Researcher: The target is a HEPN domain-containing protein from Erysipelotrichaceae.

Target sequence: MPIQLNTKEFYWIKKALDAARDSISRGWYQSALLELRKPAKRLAEQPLPNRLQALVLLTQAQAYRGLNSTTKELKSLKAAQEIFTGIEDSDSNESIACSDRIREIETILTK

Starting nanobody, numbered sequentially along the chain: QVQLQESGGGLVQPGGSLRLSCAASGTISSHSRRGWYRQAPGKERELVASIFALFGIYYAESVEGRFTISRDNVKNTLYLQMNSLKPEDTAMYYCRDFGYRSWGQGTQVTVSS

The predicted pose of the binder on its target:
């Protein structure tokens, strides 16, 4: 497998992400996770994490939230937060929402 | 350039444990993704686990819950703790630094009665 994403791979991953978001909107959380399995694997082979991987992680977190899998949701969010930190993105809506949700979960778990 | 040396392989019974190590030398980046691949005879090399940060960890489904990847940036060493080993885990295990596209020589893991 090539280390860097080519245009076809980028497009394919984007389509899988859109399909997973559609599945989540319909309440099909396990289906969303299955749709993200191959994208997650391909992105895990990149030399450095990137924004697309962060978006996949956030979508996985949304699916885990729908399944009430709080531990898996939190792990996915923290991995995404690590990516946002590494690419120096603290200001995007996605980065802020990610940090806010982590804080919310951790407040619940410590109470 | 990065030079990688795997160790810790061996023969173990089903249910046993092994800890693989991959020492890295040369030019090393603490930000590079690193990982473990394995290749069983007659099969393609497959990604087992990769790590870029404390929570930025990927596991293949076949090993999730049984294997733990970690790294020590001070020692420049990557680890794979393998528990509850199965005959299907028998393979040559390779460590890789994705930033430099480097492979180690591999360490054999054999799980047999």

Every structure and binding effect here is predicted by computation, not measured in a laboratory.

The first variant is S29Y+G99T+R101G. Binder G99, in CDR3, grazes target P47, while S29 in CDR1 and R101 in CDR3 make no lasting contact. Does predicted binding go up, down or stay flat?

Modeller: Down. No reliable binding mode emerges, and the sparse original contacts don't explain why. The starting design remains the incumbent.

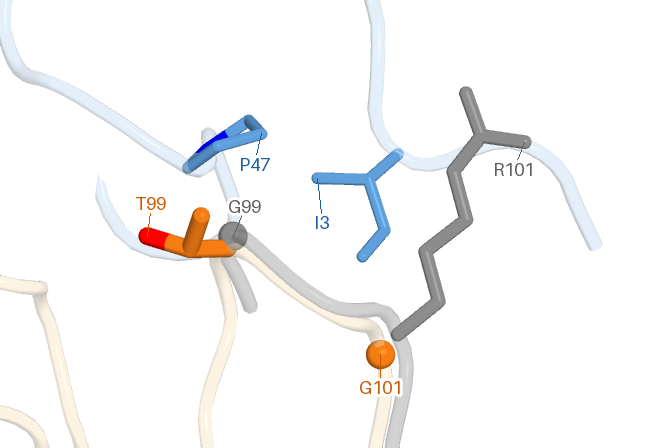
G99T and R101G near target I3 and P47, with old side chains gray, new ones orange and target residues blue. The close-ups each come from a single predicted structure, whose polar contacts are dashed; the description keeps to bonds found in a majority of the models.

Researcher: In CDR2, binder F55 rests on target K78, A79 and E82, and its backbone hydrogen-bonds to E82. Binder Y58 covers target A40, K41 and A44. Is F55H+Y58N predicted to bind better?

Modeller: No, far worse, with no dependable placement on the target. Both side chains become smaller and more polar, so lost packing against the helices is plausible, though their effects can't be separated.

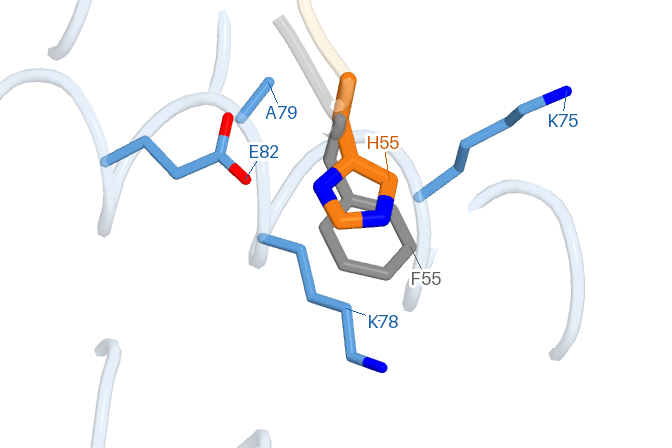
F55H beside target K75, K78, A79 and E82.

Researcher: Binder S30 in CDR1 has no stable contact, and G56 in CDR2 offers only a backbone hydrogen bond to target E82. Does S30R+G56V weaken or strengthen the modelled grip?

Modeller: It strengthens it greatly, and this becomes the incumbent. V56 keeps that bond and packs against target A79, E82 and I83. Binder R33 gains packing on target P47, and binder F52 trades target I83 for L48. Since R30 stays unengaged, valine filling a partly hydrophobic space is the likelier cause, though it isn't tested alone.

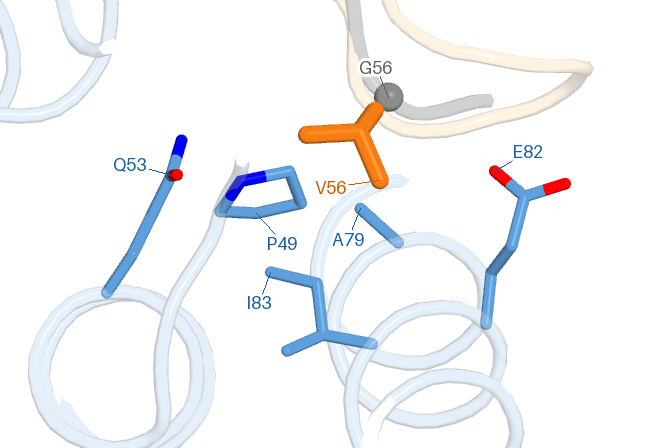
G56V among target P49, Q53, A79, E82 and I83.

Researcher: Binder H31 in CDR1 brushes target P47 and L48, while R101 holds nothing steadily. Is H31I+R101G predicted to be beneficial, detrimental or neutral?

Modeller: Detrimental. I31 only skims target L48, G101 skims P2, and binder R33 loses its packing on P47. The added hydrophobic side chain apparently finds little to bury against.

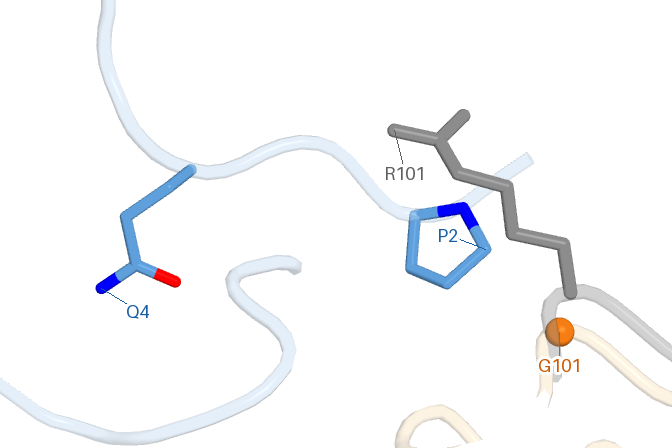
R101G near target P2 and Q4.

Researcher: Binder L54 in CDR2 bonds to target E82 through its backbone, and F98 in CDR3 lies against target E45 and P47. Which way does L54F+F98Y move predicted binding?

Modeller: Down. Both positions keep their contacts, so the extra bulk adds no partners, while binder R33 loses its packing on target P47. The contacts offer little further explanation.

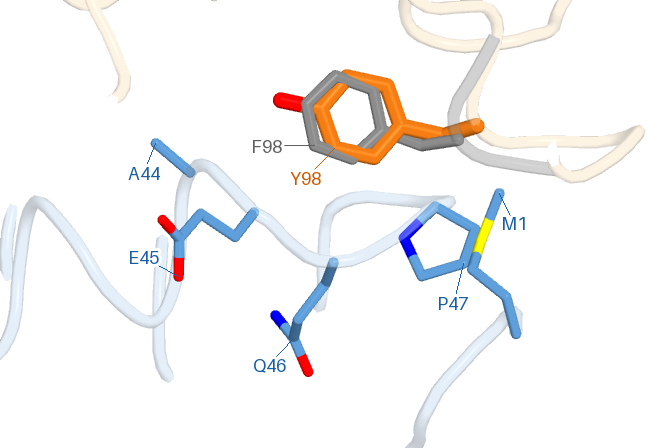
F98Y with target M1, A44, E45, Q46 and P47.

Researcher: In CDR2, binder F52 sits on target L48 and P49, L54 bonds to E82, and F55 spans K78, A79 and E82. Is F52I+L54I+F55L expected to be the better binder?

Modeller: No, much worse, with no credible bound arrangement. Two flat rings are gone, and the branched replacements may fit these surfaces poorly despite being hydrophobic.

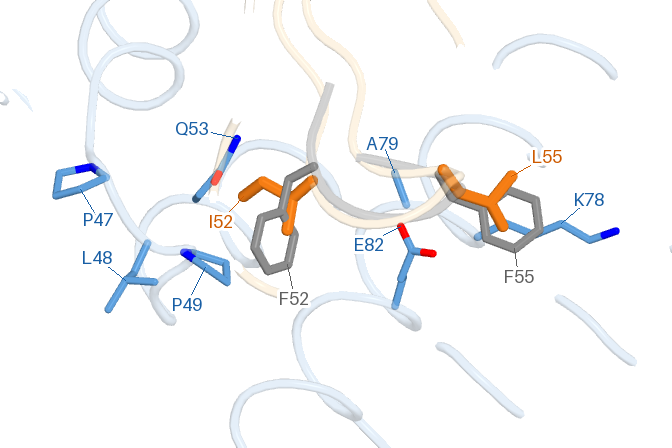
F55L and F52I with target P47, L48, P49, Q53, K78, A79 and E82.

Researcher: Binder F52 touches target L48 and P49, V56 nestles against A79, E82 and I83, and Y100 in CDR3 has no regular partner. Does F52Y+V56T+Y100T loosen or tighten the predicted hold?

Modeller: It loosens it. T56 adds hydrogen bonds to target E82 and the A79 backbone, Y52 exchanges L48 for E82, and T100 remains unengaged. Binder R33 loses both its packing and its backbone bond with target P47. The new polar contacts may not repay the cost of shedding water and losing nonpolar packing.

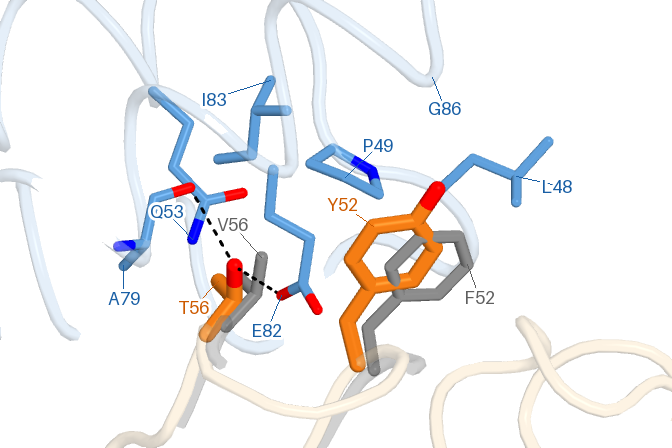
V56T and F52Y with target L48, P49, Q53, A79, E82, I83 and G86.

Researcher: Binder V56 meets target A79, E82 and I83, and Y58 meets A40, K41 and A44. What predicted label fits V56I+Y58W: beneficial, detrimental or neutral?

Modeller: Strongly detrimental. W58 keeps the same partners, and I56 reaches target P49 but loses the backbone bond to E82. The larger side chains may push CDR2 out of its close fit.

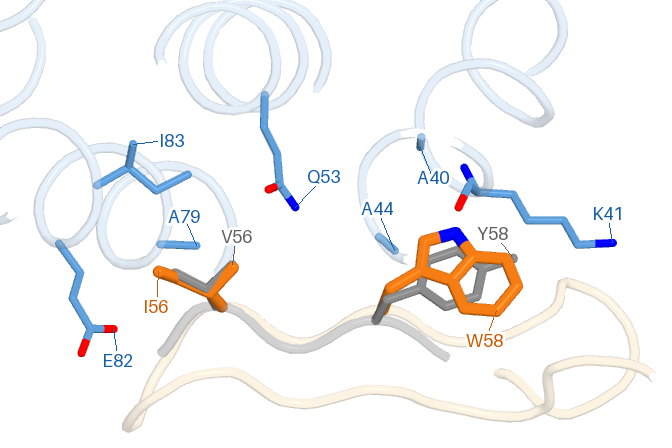
V56I and Y58W with target A40, K41, A44, Q53, A79, E82 and I83.

Researcher: Binder R30 has no lasting contact, S50 in CDR2 hydrogen-bonds to the backbone of target A44, and F98 leans on E45 and P47. With R30I+S50T+F98Y, is predicted binding up, down or flat?

Modeller: Flat, so the incumbent stays. I30 is unengaged, Y98 keeps the same partners, and T50 merely brushes target A44. Binder R33 also loses its P47 contacts. Why these losses cost so little is unclear.

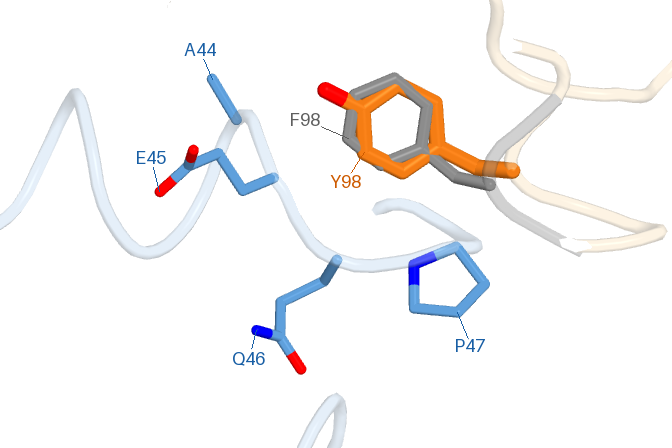
F98Y beside target A44, E45, Q46 and P47.

Researcher: Binder A53 in CDR2 packs against target E82, and R30 has no steady partner. Is R30N+A53H predicted to bind better?

Modeller: No, comparably, and it isn't kept. N30 is unengaged and H53 only grazes target E82. Binder V56 gains packing on target P49 while R33 loses it on P47. Position 30 seems tolerant, probably because it lies outside the interface.

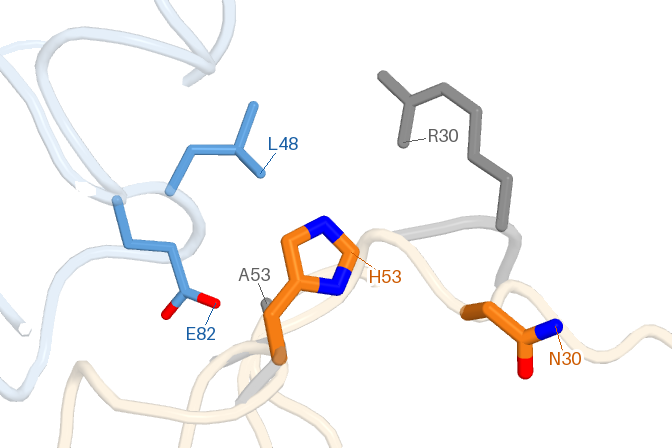
A53H and R30N with target L48 and E82.

Researcher: Binder R33 in CDR1 hydrogen-bonds to target Q53 and the backbones of L43, A44, Q46 and P47, and packs on A44 and P47. Binder Y58 covers target A40, K41 and A44, and F98 covers E45 and P47. Does R33N+Y58N+F98I weaken or strengthen the computed grip?

Modeller: It weakens it severely, leaving no trustworthy complex. Asparagine lacks arginine's reach and its array of hydrogen-bond donors, which suit backbone carbonyls at a helix end. Losing the ring at 58 may contribute too.

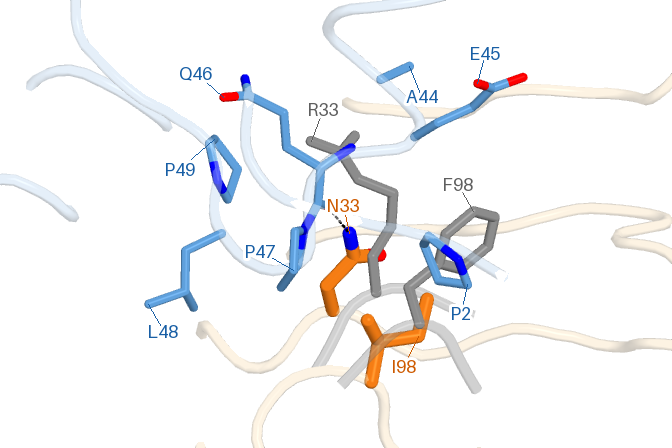
R33N and F98I with target P2, A44, E45, Q46, P47, L48 and P49.

Researcher: Binder L54 and F55 both bond to target E82 through their backbones, F55 packs on K78, A79 and E82, and G99 grazes P47. Is L54E+F55H+G99T predicted to be beneficial, detrimental or neutral?

Modeller: Beneficial, and it becomes the incumbent. Both backbone bonds survive, H55 still lies against target K78 and E82, and T99 only brushes P47. E54 even brings a like charge near E82, so the contacts don't explain the gain. Histidine is evidently tolerated here, which casts suspicion on Y58N in the earlier pairing.

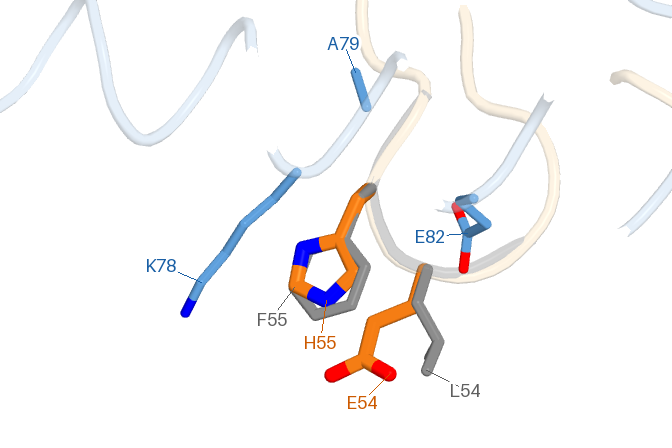
F55H and L54E beside target K78, A79 and E82.

Researcher: Binder F52 rests on target L48 and P49, and Y58 on A40, K41 and A44. Does F52L+Y58H send predicted binding up, down or neither?

Modeller: Sharply down. L52 retains only target P49, H58 keeps the same partners, and binder R33 loses its bond to the target L43 backbone. The smaller side chains probably cover these patches less completely.

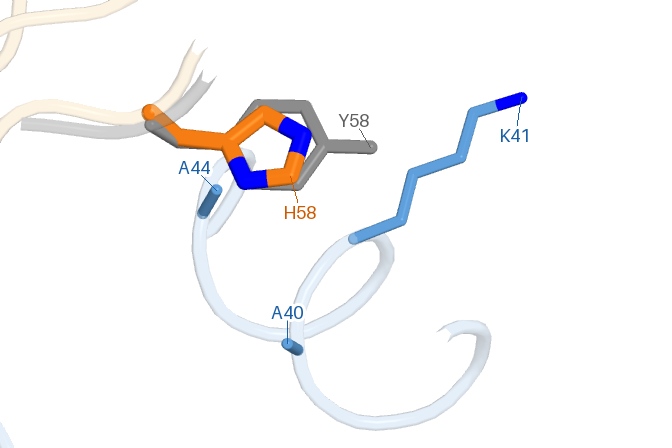
Y58H against target A40, K41 and A44.

Researcher: Binder A53 packs against target E82, and F98 against E45 and P47. Is A53G+F98I expected to be the better binder?

Modeller: Yes, and it becomes the incumbent. G53 skims target E82 and I98 keeps only E45, but binder T99 now hydrogen-bonds to the target P47 backbone. Binder R33 gains packing on target P49, and framework L47 on A44. Binder E54 no longer crowds E82's charge, although H55 loses its packing there and framework Y37 loses a hydrogen bond to target E45. Trimming both side chains may let the loops settle better.

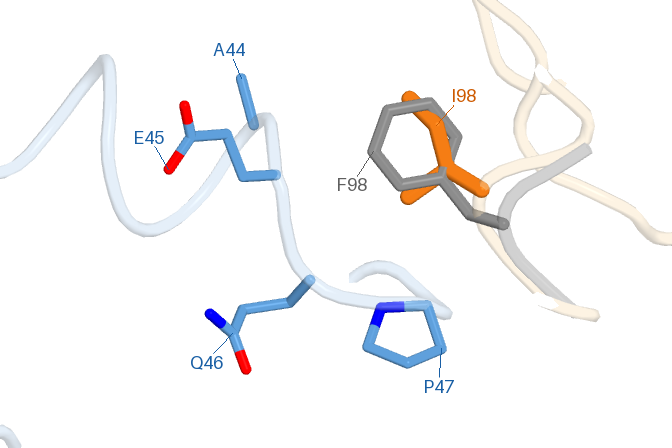
F98I beside target A44, E45, Q46 and P47.

Researcher: Binder S50 bonds to the target A44 backbone, H55 touches K78 and bonds to E82, and R101 has no stable contact. Does S50A+H55G+R101E loosen or tighten the modelled hold?

Modeller: It loosens it drastically, and no convincing binding mode remains. Alanine lacks serine's hydroxyl, and glycine removes a ring while making CDR2 more flexible. Either could matter, as could the charge reversal at 101.

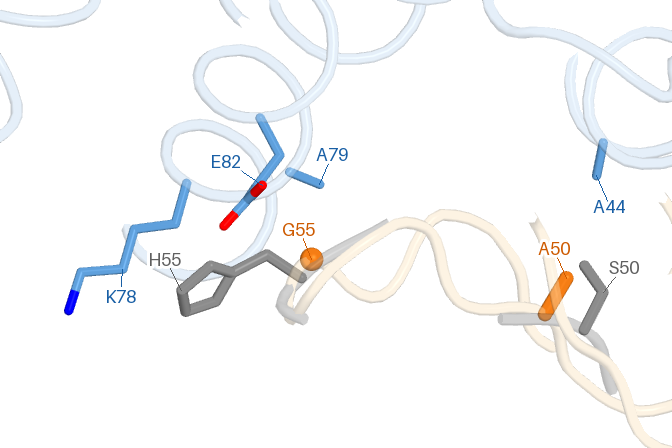
H55G and S50A with target A44, K78, A79 and E82.

Researcher: Binder G53 grazes target E82, and the E54 backbone bonds to it. Which predicted label suits G53P+E54K: beneficial, detrimental or neutral?

Modeller: Strongly detrimental. K54 keeps the backbone bond but forms no salt bridge. Binder P53, H55 and V56 gain contacts with target E82, yet binder L47 and I98 lose target E45, and S50 loses its A44 bond. Rigid proline may reshape CDR2, favoring one helix at the other's expense.

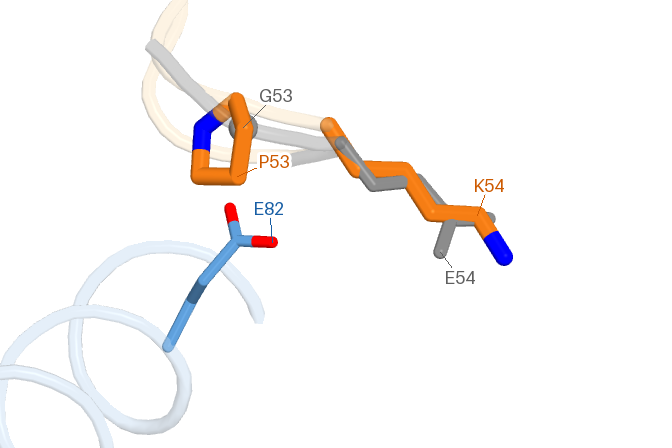
E54K and G53P beside target E82.

Researcher: Binder V56 fits against target A79, E82 and I83. Binder T99 bonds to the target P47 backbone and packs on P47 and L48, while R101 is unengaged. With V56Y+T99I+R101L, is predicted binding up, down or flat?

Modeller: Far down, with no reliable docking arrangement. Tyrosine is probably too large for valine's space, and isoleucine lacks threonine's hydrogen-bonding hydroxyl.

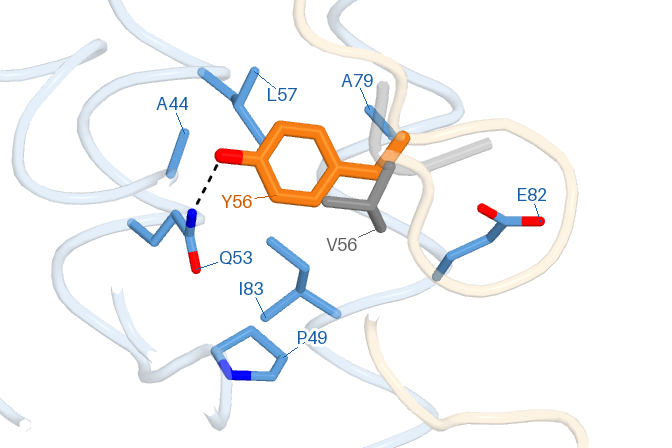
V56Y with target A44, P49, Q53, L57, A79, E82 and I83.

Researcher: Binder S50 bonds to target A44, F52 covers L48 and P49, and V56 meets A79, E82 and I83. Is S50I+F52Y+V56I predicted to bind better?

Modeller: No, much worse. I50 swaps the hydrogen bond for packing on target A44 and E45, Y52 keeps its partners, and I56 adds P49. Binder Y37 regains target E45 and L47 shifts from A44 to K41, but R33 loses its L43 bond and I98 loses E45. Added bulk probably displaces the binder.

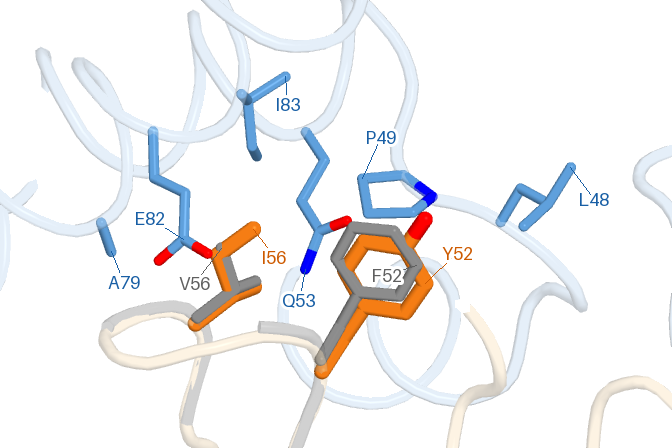
V56I and F52Y with target L48, P49, Q53, A79, E82 and I83.

Researcher: Which design is best overall?

Modeller: The one carrying S30R+A53G+L54E+F55H+G56V+F98I+G99T. It is predicted to bind far better than the start, with a confidently modelled interface.

Final sequence: QVQLQESGGGLVQPGGSLRLSCAASGTISRHSRRGWYRQAPGKERELVASIFGEHVIYYAESVEGRFTISRDNVKNTLYLQMNSLKPEDTAMYYCRDITYRSWGQGTQVTVSS

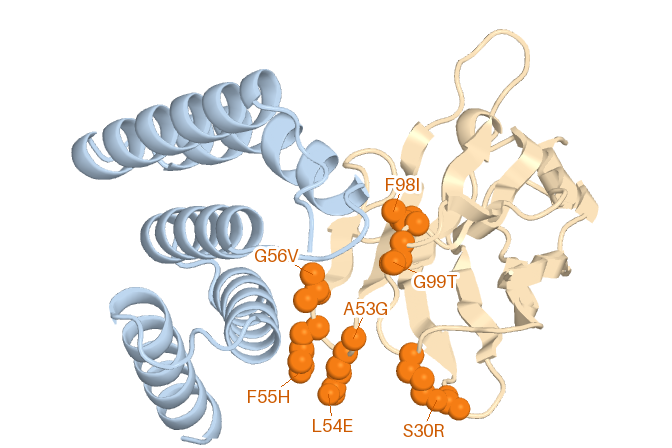
The final complex, with the target pale blue, the binder pale orange and side chains that differ from the start as orange spheres.

Researcher: What does this target want from a binder?

Modeller: The predictions favor a close fit across two helical patches and the target's Q46 to P49 loop, though grouped replacements leave individual roles uncertain.

Binder R33 supplies a long hydrogen-bond donor for target Q53 and the L43, A44 and Q46 backbones. Small hydroxyl side chains at binder 50 and 99 suit the backbones of target A44 and P47. Binder F52 covers target L48 and P49, Y58 covers A40, K41 and A44, and V56 gives a compact hydrophobic fit against A79, E82 and I83.

The backbone at binder 54 and 55 holds target E82, with a ring at 55 against K78. Hydrophobic binder L47 and I98 meet target E45, and framework E61 forms a salt bridge with target R37. Binder position 30 appears permissive.

The predictions disfavor variants that shorten binder R33, replace F52 or Y58, enlarge V56 or make it polar, strip the ring from 55, or put proline at 53. Extra contacts in one place are not expected to help if they disturb the fit elsewhere.